The binder in this series covered a surface made of helices, loops and a few strands on a GrpB family protein from Actinomycetota, whose sequence here may represent only one domain. That surface mixed nonpolar side chains with charged and polar ones. All structures and binding effects described here were computed, and none was measured.

Target sequence: MEAAAPITLVDVRELAPLAQEVIASFERDLGSALANVEVHHIGATSLPFGLTKGDVDVNVRVDESRFPAVVETLDERLAAAQPDNWTATFASFSADAYALPLGVQVTVIGSPDDFLLALRDHMRADASLLRRYDNIKVAAASGGSDAYWMAKDALLRQVLSTMRRGHRG

The starting design was an 80-residue minibinder with three helices and a short tail: DEEEREREREELEEEFKELLERLEKLAEKYEKQGDPRYEVNAEMLRDMIELLEDADEDERMDLMEDIMLQVRFVLMNSKF

This is the structural model for those sequences.
Amino acid sequence: MEAAAPITLVDVRELAPLAQEVIASFERDLGSALANVEVHHIGATSLPFGLTKGDVDVNVRVDESRFPAVVETLDERLAAAQPDNWTATFASFSADAYALPLGVQVTVIGSPDDFLLALRDHMRADASLLRRYDNIKVAAASGGSDAYWMAKDALLRQVLSTMRRGHRG
Amino acid sequence: DEEEREREREELEEEFKELLERLEKLAEKYEKQGDPRYEVNAEMLRDMIELLEDADEDERMDLMEDIMLQVRFVLMNSKF
């Protein structure tokens, strides 16, 4: 019987230059297909400190009228990620050809799916939340992939719930 | 005014039943994948279903909105 393999975590600050190179390469590869859409660095590597498995994530935010064309272009160039989960306002892609694994989340501005940037900004603004996030990741890393995913997901869902119900200025 | 409130309650009850049915189907979809990663997603959805089923009628609208946001996050499978 094999024990679950521990998750190896890397400091996001060590990855920052490489993450920027991945995003720049992605933007170059897509060129004019990304003209006048927003490309935002999100996820763990976009945070000021903390640990990560080393994936780079971006949120491509588009107007509703641009969504079908942007999704079609990305579908021609990147691998569709879980297309069964897509909606009229959300699609997702992945690519392994960059210096770090890349995840792309395409969302329509103002839609119910348009919350990833706010999540990033909320987490950037709260150092004690970031430390709590890291503590949870470290505690779960020795328990293997499933324990790590569950712990991360539970915290982030609580953060989203708090943001929805909390004060907004 | 009483009739308008009753209509709103009926609409909320229908939305509640539709959400539960949608969550059940999504959980079953993940359970059938046979992959441990999808099994974790199914457990999360089952917890959400239980929260909805246990909720008081007065709390349902807010809980439904919160659950829908959480489901959207789960579906994105973000490695945030």
């Amino acid at each position: 019987m094999e024990a679950a393999a521990p998750i190896t975590l890397v400091d996001v600050r060590e990855l920052a230059p490489l993450a920027q190179e991945v995003i720049a390469s992605f933007e170059r590869d897509l060129g004019s297909a990304l003209a006048n859409v927003e490309v935002h660095h999100i996820g763990a590597t976009s945070l000021p400190f903390g640990l990560t498995k080393g994936d780079v994530d971006v949120n491509v935010r588009v107007d509703e009228s641009r969504f079908p064309a942007v999704v079609e272009t990305l579908d021609e160039r990147l691998a569709a990620a879980q297309p069964d989960n897509w909606t009229a306002t959300f699609a997702s892609f992945s690519a392994d050809a960059y210096a770090l694994p890349l995840g792309v989340q395409v969302t329509v501005i103002g839609s119910p799916d348009d919350f990833l940037l706010a999540l990033r900004d909320h987490m950037r603004a709260d150092a004690s939340l970031l430390r709590r996030y890291d503590n949870i990741k470290v505690a779960a890393a020795s328990g293997g992939s499933d324990a790590y995913w569950m712990a991360k997901d539970a915290l982030l869902r609580q953060v989203l719930s708090t943001m929805r119900r909390g004060h907004r200025g | 005014d009483e009739e308008e409130r009753e209509r709103e309650r009926e609409e909320l009850e229908e939305e509640f039943k539709e959400l539960l049915e949608r969550l059940e189907k999504l959980a079953e979809k993940y359970e059938k994948q046979g992959d441990p990663r999808y099994e974790v997603n199914a457990e999360m959805l089952r917890d959400m279903i239980e929260l909805l089923e246990d909720a008081d009628e007065d709390e349902r609208m807010d809980l439904m909105e919160d659950i829908m946001l959480q489901v959207r996050f789960v579906l994105m499978n973000s490695k945030f």

The binder's third helix lay along the target's Phe115 and its helical stretch from Asp153 to Arg165. The tail reached toward target Ile42 and Leu119, while the first two helices met target Asp84, Asn85 and Met150. Each variant was built on the current lead, the best design up to that point, and compared with it. Mutations always refer to the binder.

## Variant 1: positions 38 and 73

Tyr38 to Trp together with Phe73 to Ala sharply reduced predicted binding, leaving no reliable model of the complex. Tyr38, in the second helix, had only grazed target Gln82. Phe73, in the third, had nestled among target Phe115, Asp153, Leu156, Arg157 and Leu160. Alanine probably left that space unfilled, although the two mutations were not separated.

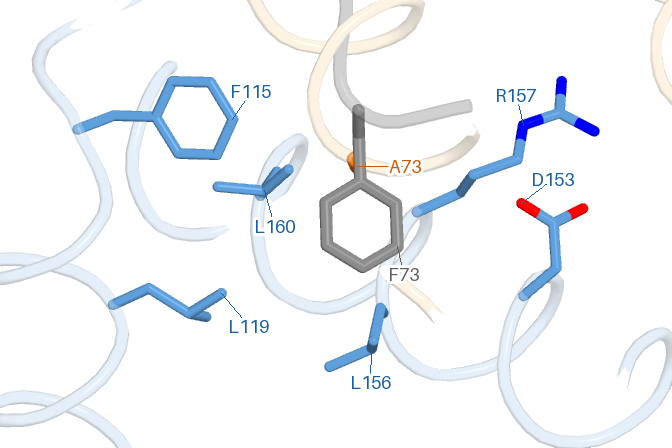
Phe73 to Ala near target Phe115, Leu156 and Leu160, with the old side chain in gray, the new one in orange and target residues in blue. Only one of the repeated predictions is pictured each time, with dashes for its possible hydrogen bonds; some don't hold up in repeat predictions, and the text doesn't count them.

## Variant 2: positions 62 and 66

With Asp62 to Trp and Asp66 to Tyr, predicted binding was greatly reduced and the binder could not be placed with confidence. Both third-helix aspartates had formed salt bridges with target Arg164 and Arg165. Bulky, uncharged rings cannot supply that pairing of opposite charges, which plausibly explains the loss.

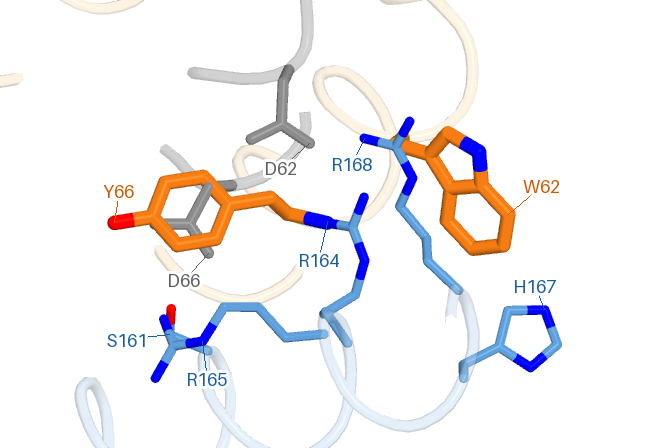
Asp62 to Trp and Asp66 to Tyr beside target Ser161, Arg164 and Arg165.

## Variant 3: positions 66 and 75

Asp66 to Pro and Leu75 to Phe brought a large reduction in predicted binding, with no dependable pose. Proline removed the charge facing the target's arginines and, lacking a backbone amide hydrogen, may also have disturbed the third helix. Leu75, at that helix's end, had rested against target Asn85 and hydrogen-bonded to it through its backbone.

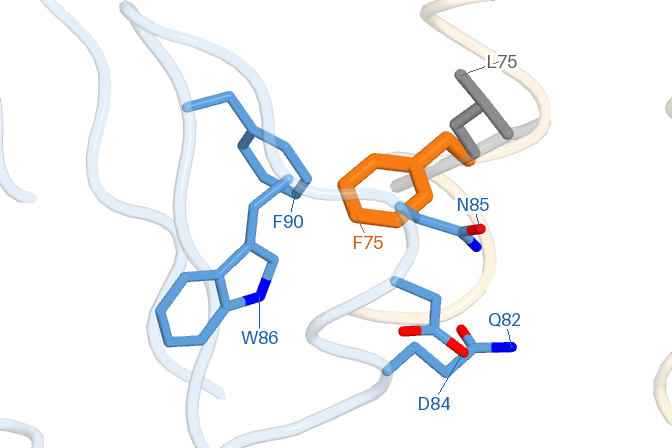
Leu75 to Phe, overlaid on the lead's pose, near target Gln82, Asn85 and Phe90.

## Variant 4: positions 37, 73 and 76

Combining Arg37 to Asn, Phe73 to Trp and Met76 to Tyr reduced predicted binding severely, and no convincing complex emerged. Arg37, in the second helix, had made no lasting target contact. Met76, in the tail, had fitted among target Phe90, Asp113, Phe115 and Leu116. A rigid ring there, or a larger ring at 73, may have crowded the interface.

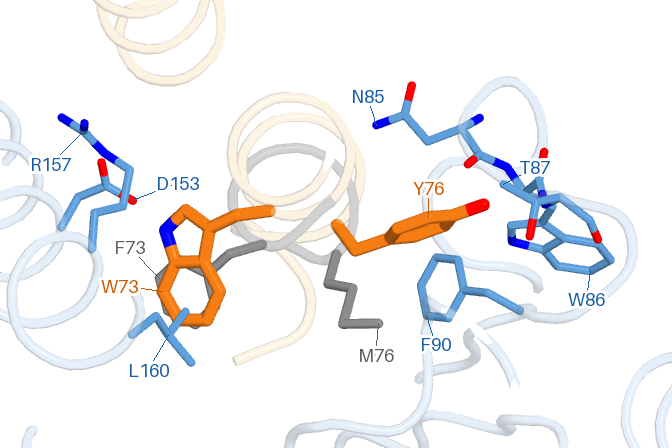
Met76 to Tyr and Phe73 to Trp, overlaid on the lead's pose, near target Phe90, Arg157 and Leu160.

## Variant 5: position 63

Leu63 to Phe reduced predicted binding. Neither side chain at this third-helix position made steady contact with the target, but the binder's neighboring Asp62 lost its salt bridge to target Arg165. The effect was presumably indirect, perhaps a small change in how the helix sat.

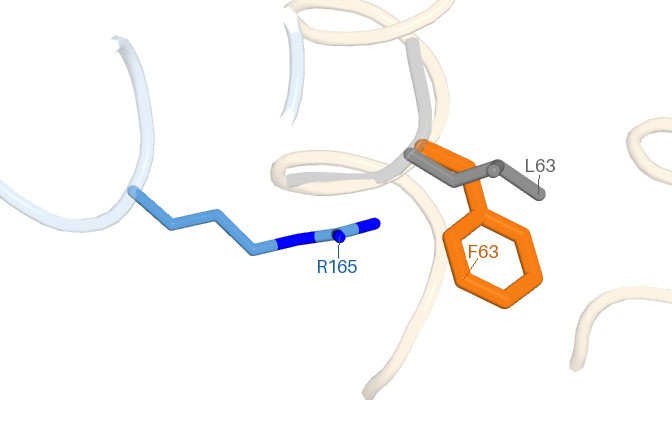
Leu63 to Phe, shown with target Arg165.

## Variant 6: position 66

Asp66 to Phe, made alone, left predicted binding much reduced and the pose uncertain. The aspartate had hydrogen-bonded to target Ser161 and paired with Arg164 and Arg165, and phenylalanine can do neither. Together with the tyrosine and proline variants, this suggested that the site favors a small, negatively charged side chain.

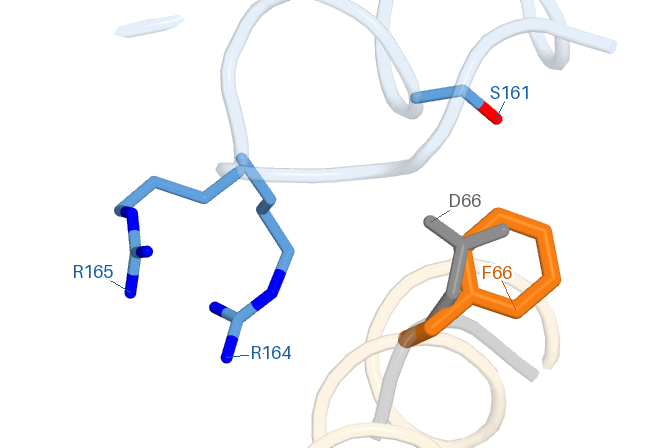
Asp66 to Phe beside target Ser161, Arg164 and Arg165.

## Variant 7: positions 37 and 40

Predicted binding was reduced by Arg37 to Phe with Val40 to Phe, both in the second helix. Phe37 gained contact with target Trp149, while Phe40 kept the valine's contact with Met150 but not with Asp146. The binder's Met44 and Met48 lost touch with target Asp153 and Arg157, so the added bulk may have pried this helix away.

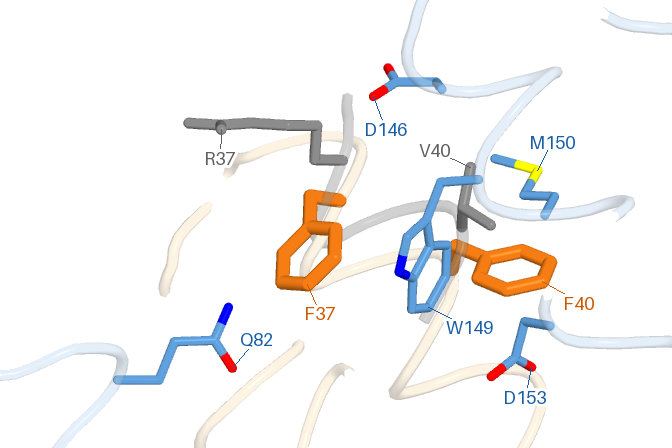
Arg37 to Phe and Val40 to Phe near target Asp146, Trp149 and Met150.

## Variant 8: positions 74, 77 and 80

Val74 to Tyr, Asn77 to Leu and Phe80 to Ile together reduced predicted binding heavily and gave no trustworthy pose. Val74, in the third helix, had been marginal to the interface, and Asn77 had hydrogen-bonded to target Gln82. The terminal Phe80 had sat among target Ile42, Gly43, Leu119, Arg120, Met123 and Leu156. A smaller, branched isoleucine might fill that pocket poorly, but any of the mutations could have contributed.

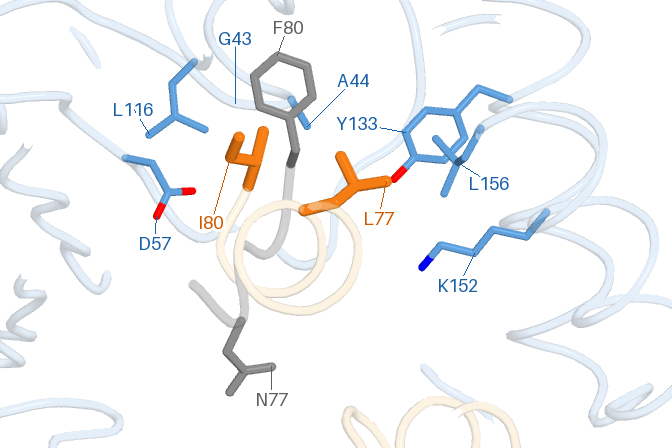
Phe80 to Ile and Asn77 to Leu near target Gly43, Ala44, Tyr133 and Leu156.

## Variant 9: positions 29, 75 and 77

The combination of Lys29 to His, Leu75 to Phe and Asn77 to Val reduced predicted binding. The binder shifted, with first-helix position 29 moving from target Asp84 to Gln82. Phe75 traded target Asn85 for Gln82, Phe90 and Ser92, while Val77 met Leu156 and lacked the asparagine's hydrogen bond. The new nonpolar contacts apparently did not repay the polar ones lost.

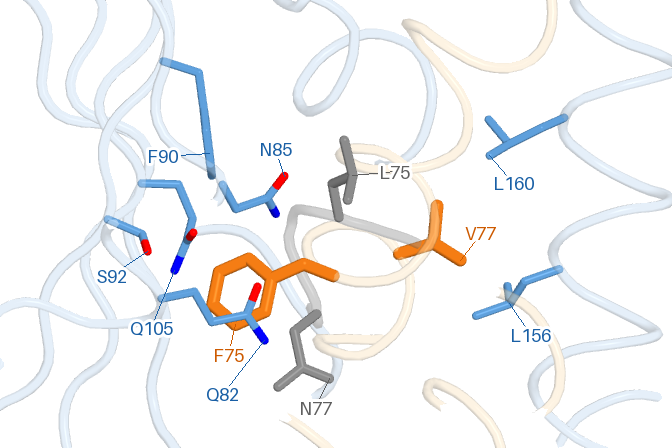
Leu75 to Phe and Asn77 to Val near target Gln82, Asn85, Phe90 and Leu156.

## Variant 10: positions 36 and 69

Pro36 to Asn plus Leu69 to Thr caused a steep reduction in predicted binding, without a credible docked structure. Pro36, in the second helix, had merely brushed target Asp146. Leu69, in the third, had lain against target Phe115, Leu160 and Arg164, and a shorter, more polar threonine probably covered that patch less well.

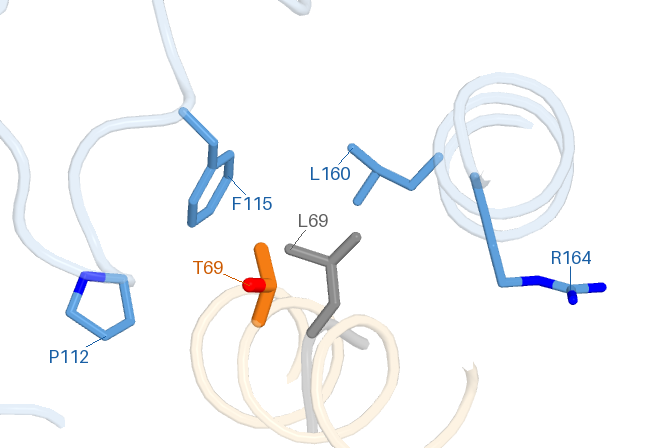
Leu69 to Thr beside target Phe115, Leu160 and Arg164.

## Variant 11: positions 62 and 69

After Asp62 to Trp and Leu69 to Gln, predicted binding was strongly reduced and the binder's position was unresolved. Tryptophan removed the charge that had paired with target Arg164 and Arg165, while glutamine put a polar amide where leucine had met Phe115 and Leu160. Either mismatch could account for the result.

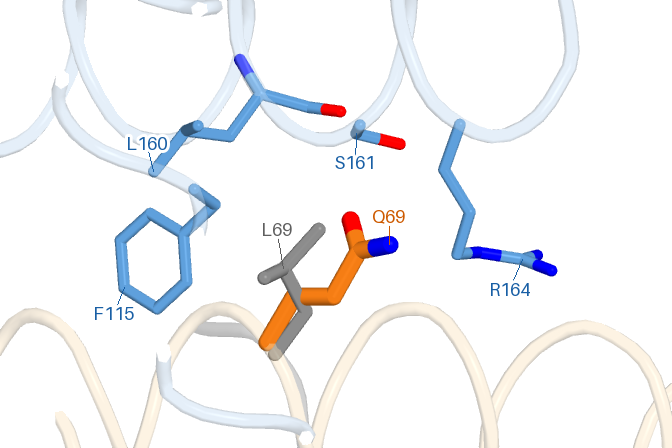
Leu69 to Gln, overlaid on the lead's pose, near target Phe115, Leu160 and Arg164.

## Variant 12: positions 44 and 79

Met44 to Gln with Lys79 to Pro improved predicted binding. In the second helix, methionine had simply leaned on target Asp153, whereas glutamine hydrogen-bonded to it and touched Met150. In the tail, Lys79's backbone hydrogen bond to target Lys152 gave way to proline contacts with Ile42, Gln105 and Leu116. A better polar match and a stiffer tail may both have helped, despite some lost third-helix contacts. This variant became the current lead.

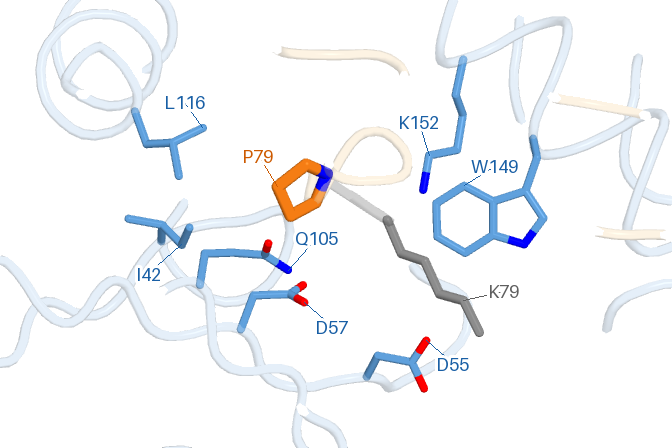
Lys79 to Pro near target Ile42, Gln105, Leu116 and Lys152.

## Variant 13: position 72

Arg72 to Tyr, in the third helix, reduced predicted binding by a wide margin. Tyrosine still touched target Pro112, Asp113 and Phe115, but the salt bridge to Asp113 was gone, as were some more distant contacts with Gln82 and Asp84. Occupying the same spot was apparently not enough without the positive charge.

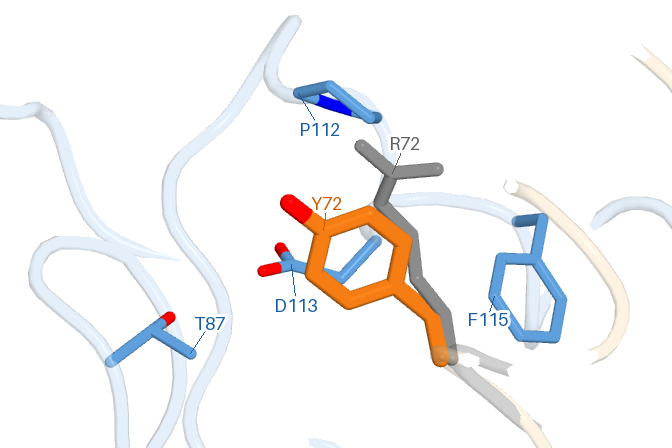
Arg72 to Tyr beside target Pro112, Asp113 and Phe115.

## Variant 14: position 62

Changing Asp62 to Arg reduced predicted binding. In the current lead, the aspartate had a backbone hydrogen bond with target Arg164 and a salt bridge with Arg168. Arginine kept no stable contact, probably because it was repelled by these like charges. As with the tryptophan variants, the result fitted a preference for an acid here.

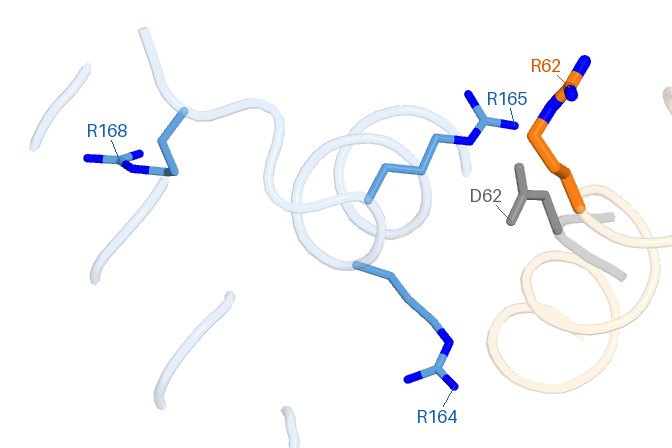
Asp62 to Arg near target Arg164, Arg165 and Arg168.

## Variant 15: positions 38 and 80

Predicted binding was drastically reduced by Tyr38 to Trp with Phe80 to Ala, and no pose could be trusted. In the current lead, Tyr38 had contacted target Gln82 and hydrogen-bonded to the backbone of Asp84, an arrangement tryptophan might not reproduce. Alanine would also have largely emptied the pocket beside target Ile42, Leu119 and Met123.

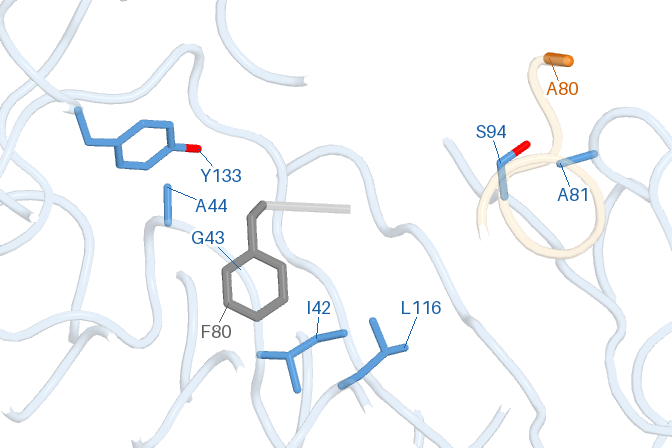
Phe80 to Ala, overlaid on the lead's pose, near target Ile42, Gly43, Ala44 and Tyr133.

## Variant 16: positions 37 and 70

Arg37 to Tyr and Gln70 to Asn resulted in reduced predicted binding. Position 37 moved from target Gln82 to Trp149, and the binder's Tyr38 lost contact with target Gln82 and Asp84. In the third helix, Asn70 kept the hydrogen bond to target Ser161 but not the one to Arg157, perhaps because asparagine is a carbon shorter than glutamine.

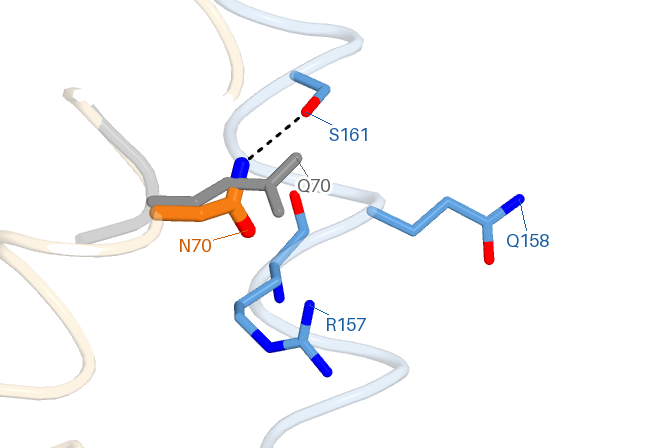
Gln70 to Asn beside target Arg157 and Ser161.

## Variant 17: positions 65, 73 and 78

With Glu65 to Lys, Phe73 to Tyr and Ser78 to Ala, predicted binding was improved. Tyr73 preserved most of the phenylalanine's contacts, including target Phe115, Leu156 and Leu160. However, Lys65 replaced a third-helix salt bridge to target Arg164 with a like charge, and Ala78 gave up the tail's hydrogen bond to Asp153. These local changes did not explain the gain, though new hydrogen bonds from binder Tyr30 to target Gln82 and binder Gln44 to target Arg157 may have contributed. All three mutations were carried forward.

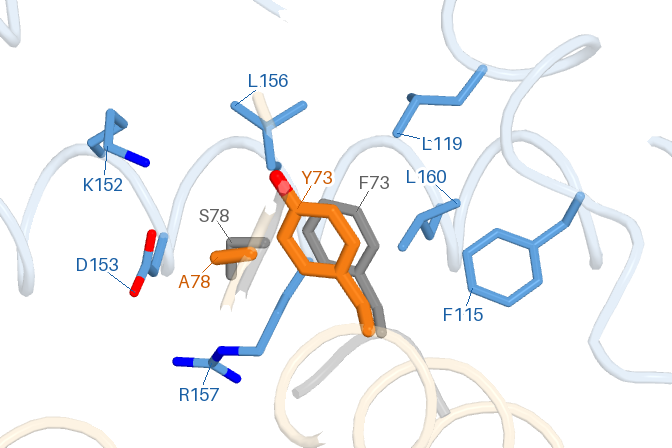
Phe73 to Tyr and Ser78 to Ala near target Phe115, Asp153, Leu156 and Leu160.

## Variant 18: position 35

Asp35 to Ser, in the loop before the second helix, improved predicted binding and was kept. The aspartate had made no steady contact, and serine only skimmed target Asp146. Removing a negative charge near that acid may have let the loop approach. Consistent with this, the binder's Pro36 settled against target Asp146 and Met150, although Val40 lost some contacts.

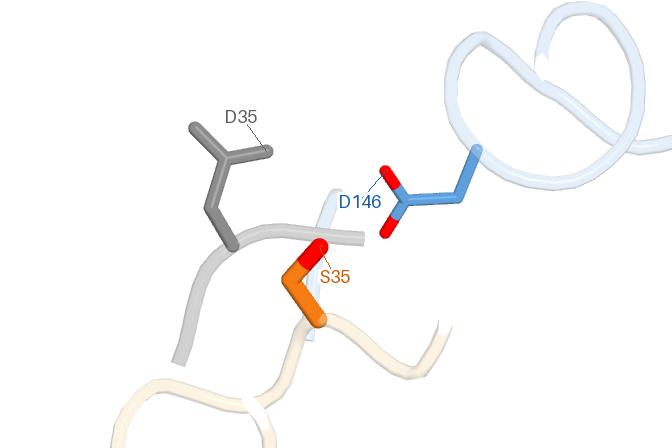
Asp35 to Ser near target Asp146.

## What the predictions favor

Variant 18 was the best design overall, with a confidently modelled interface and predicted binding greatly improved over the start. It carried Asp35 to Ser, Met44 to Gln, Glu65 to Lys, Phe73 to Tyr, Ser78 to Ala and Lys79 to Pro.

Final sequence: DEEEREREREELEEEFKELLERLEKLAEKYEKQGSPRYEVNAEQLRDMIELLEDADEDERMDLMKDIMLQVRYVLMNAPF

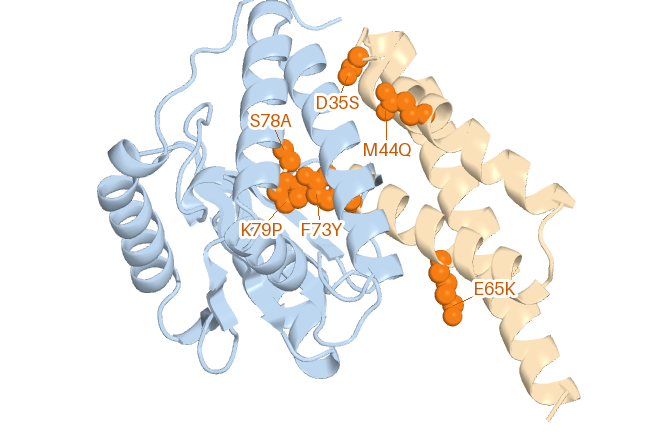
The whole final complex, with the target in pale blue, the binder in pale orange and side chains that differ from the start as orange spheres.

The predictions favored a nonpolar core on the binder's third helix and tail. Leu69 and a Phe or Tyr at 73 covered target Phe115 and Leu160, Met76 lay against target Phe90 and Leu116, and Phe80 filled the pocket by target Ile42, Leu119 and Met123. These positions were changed only alongside others, so their individual importance remained an inference.

Single mutations gave firmer evidence for the surrounding charges. The models favored binder Asp62 and Asp66 facing the target's arginine cluster, Arg72 opposite target Asp113, and a neutral serine at 35 near target Asp146. Gln44 and Gln70 supplied hydrogen bonds to target Arg157, while Pro79 seated the tail against target Gln105 and Leu116.

The changes to avoid, on these predictions, were removing the charge at binder positions 62, 66 or 72, shrinking the side chains at 73 or 80, and making 69 polar. Added bulk was no shortcut either: every variant that placed an aromatic ring at 37, 40, 63, 74, 75 or 76, or tryptophan at 38 or 73, had reduced predicted binding.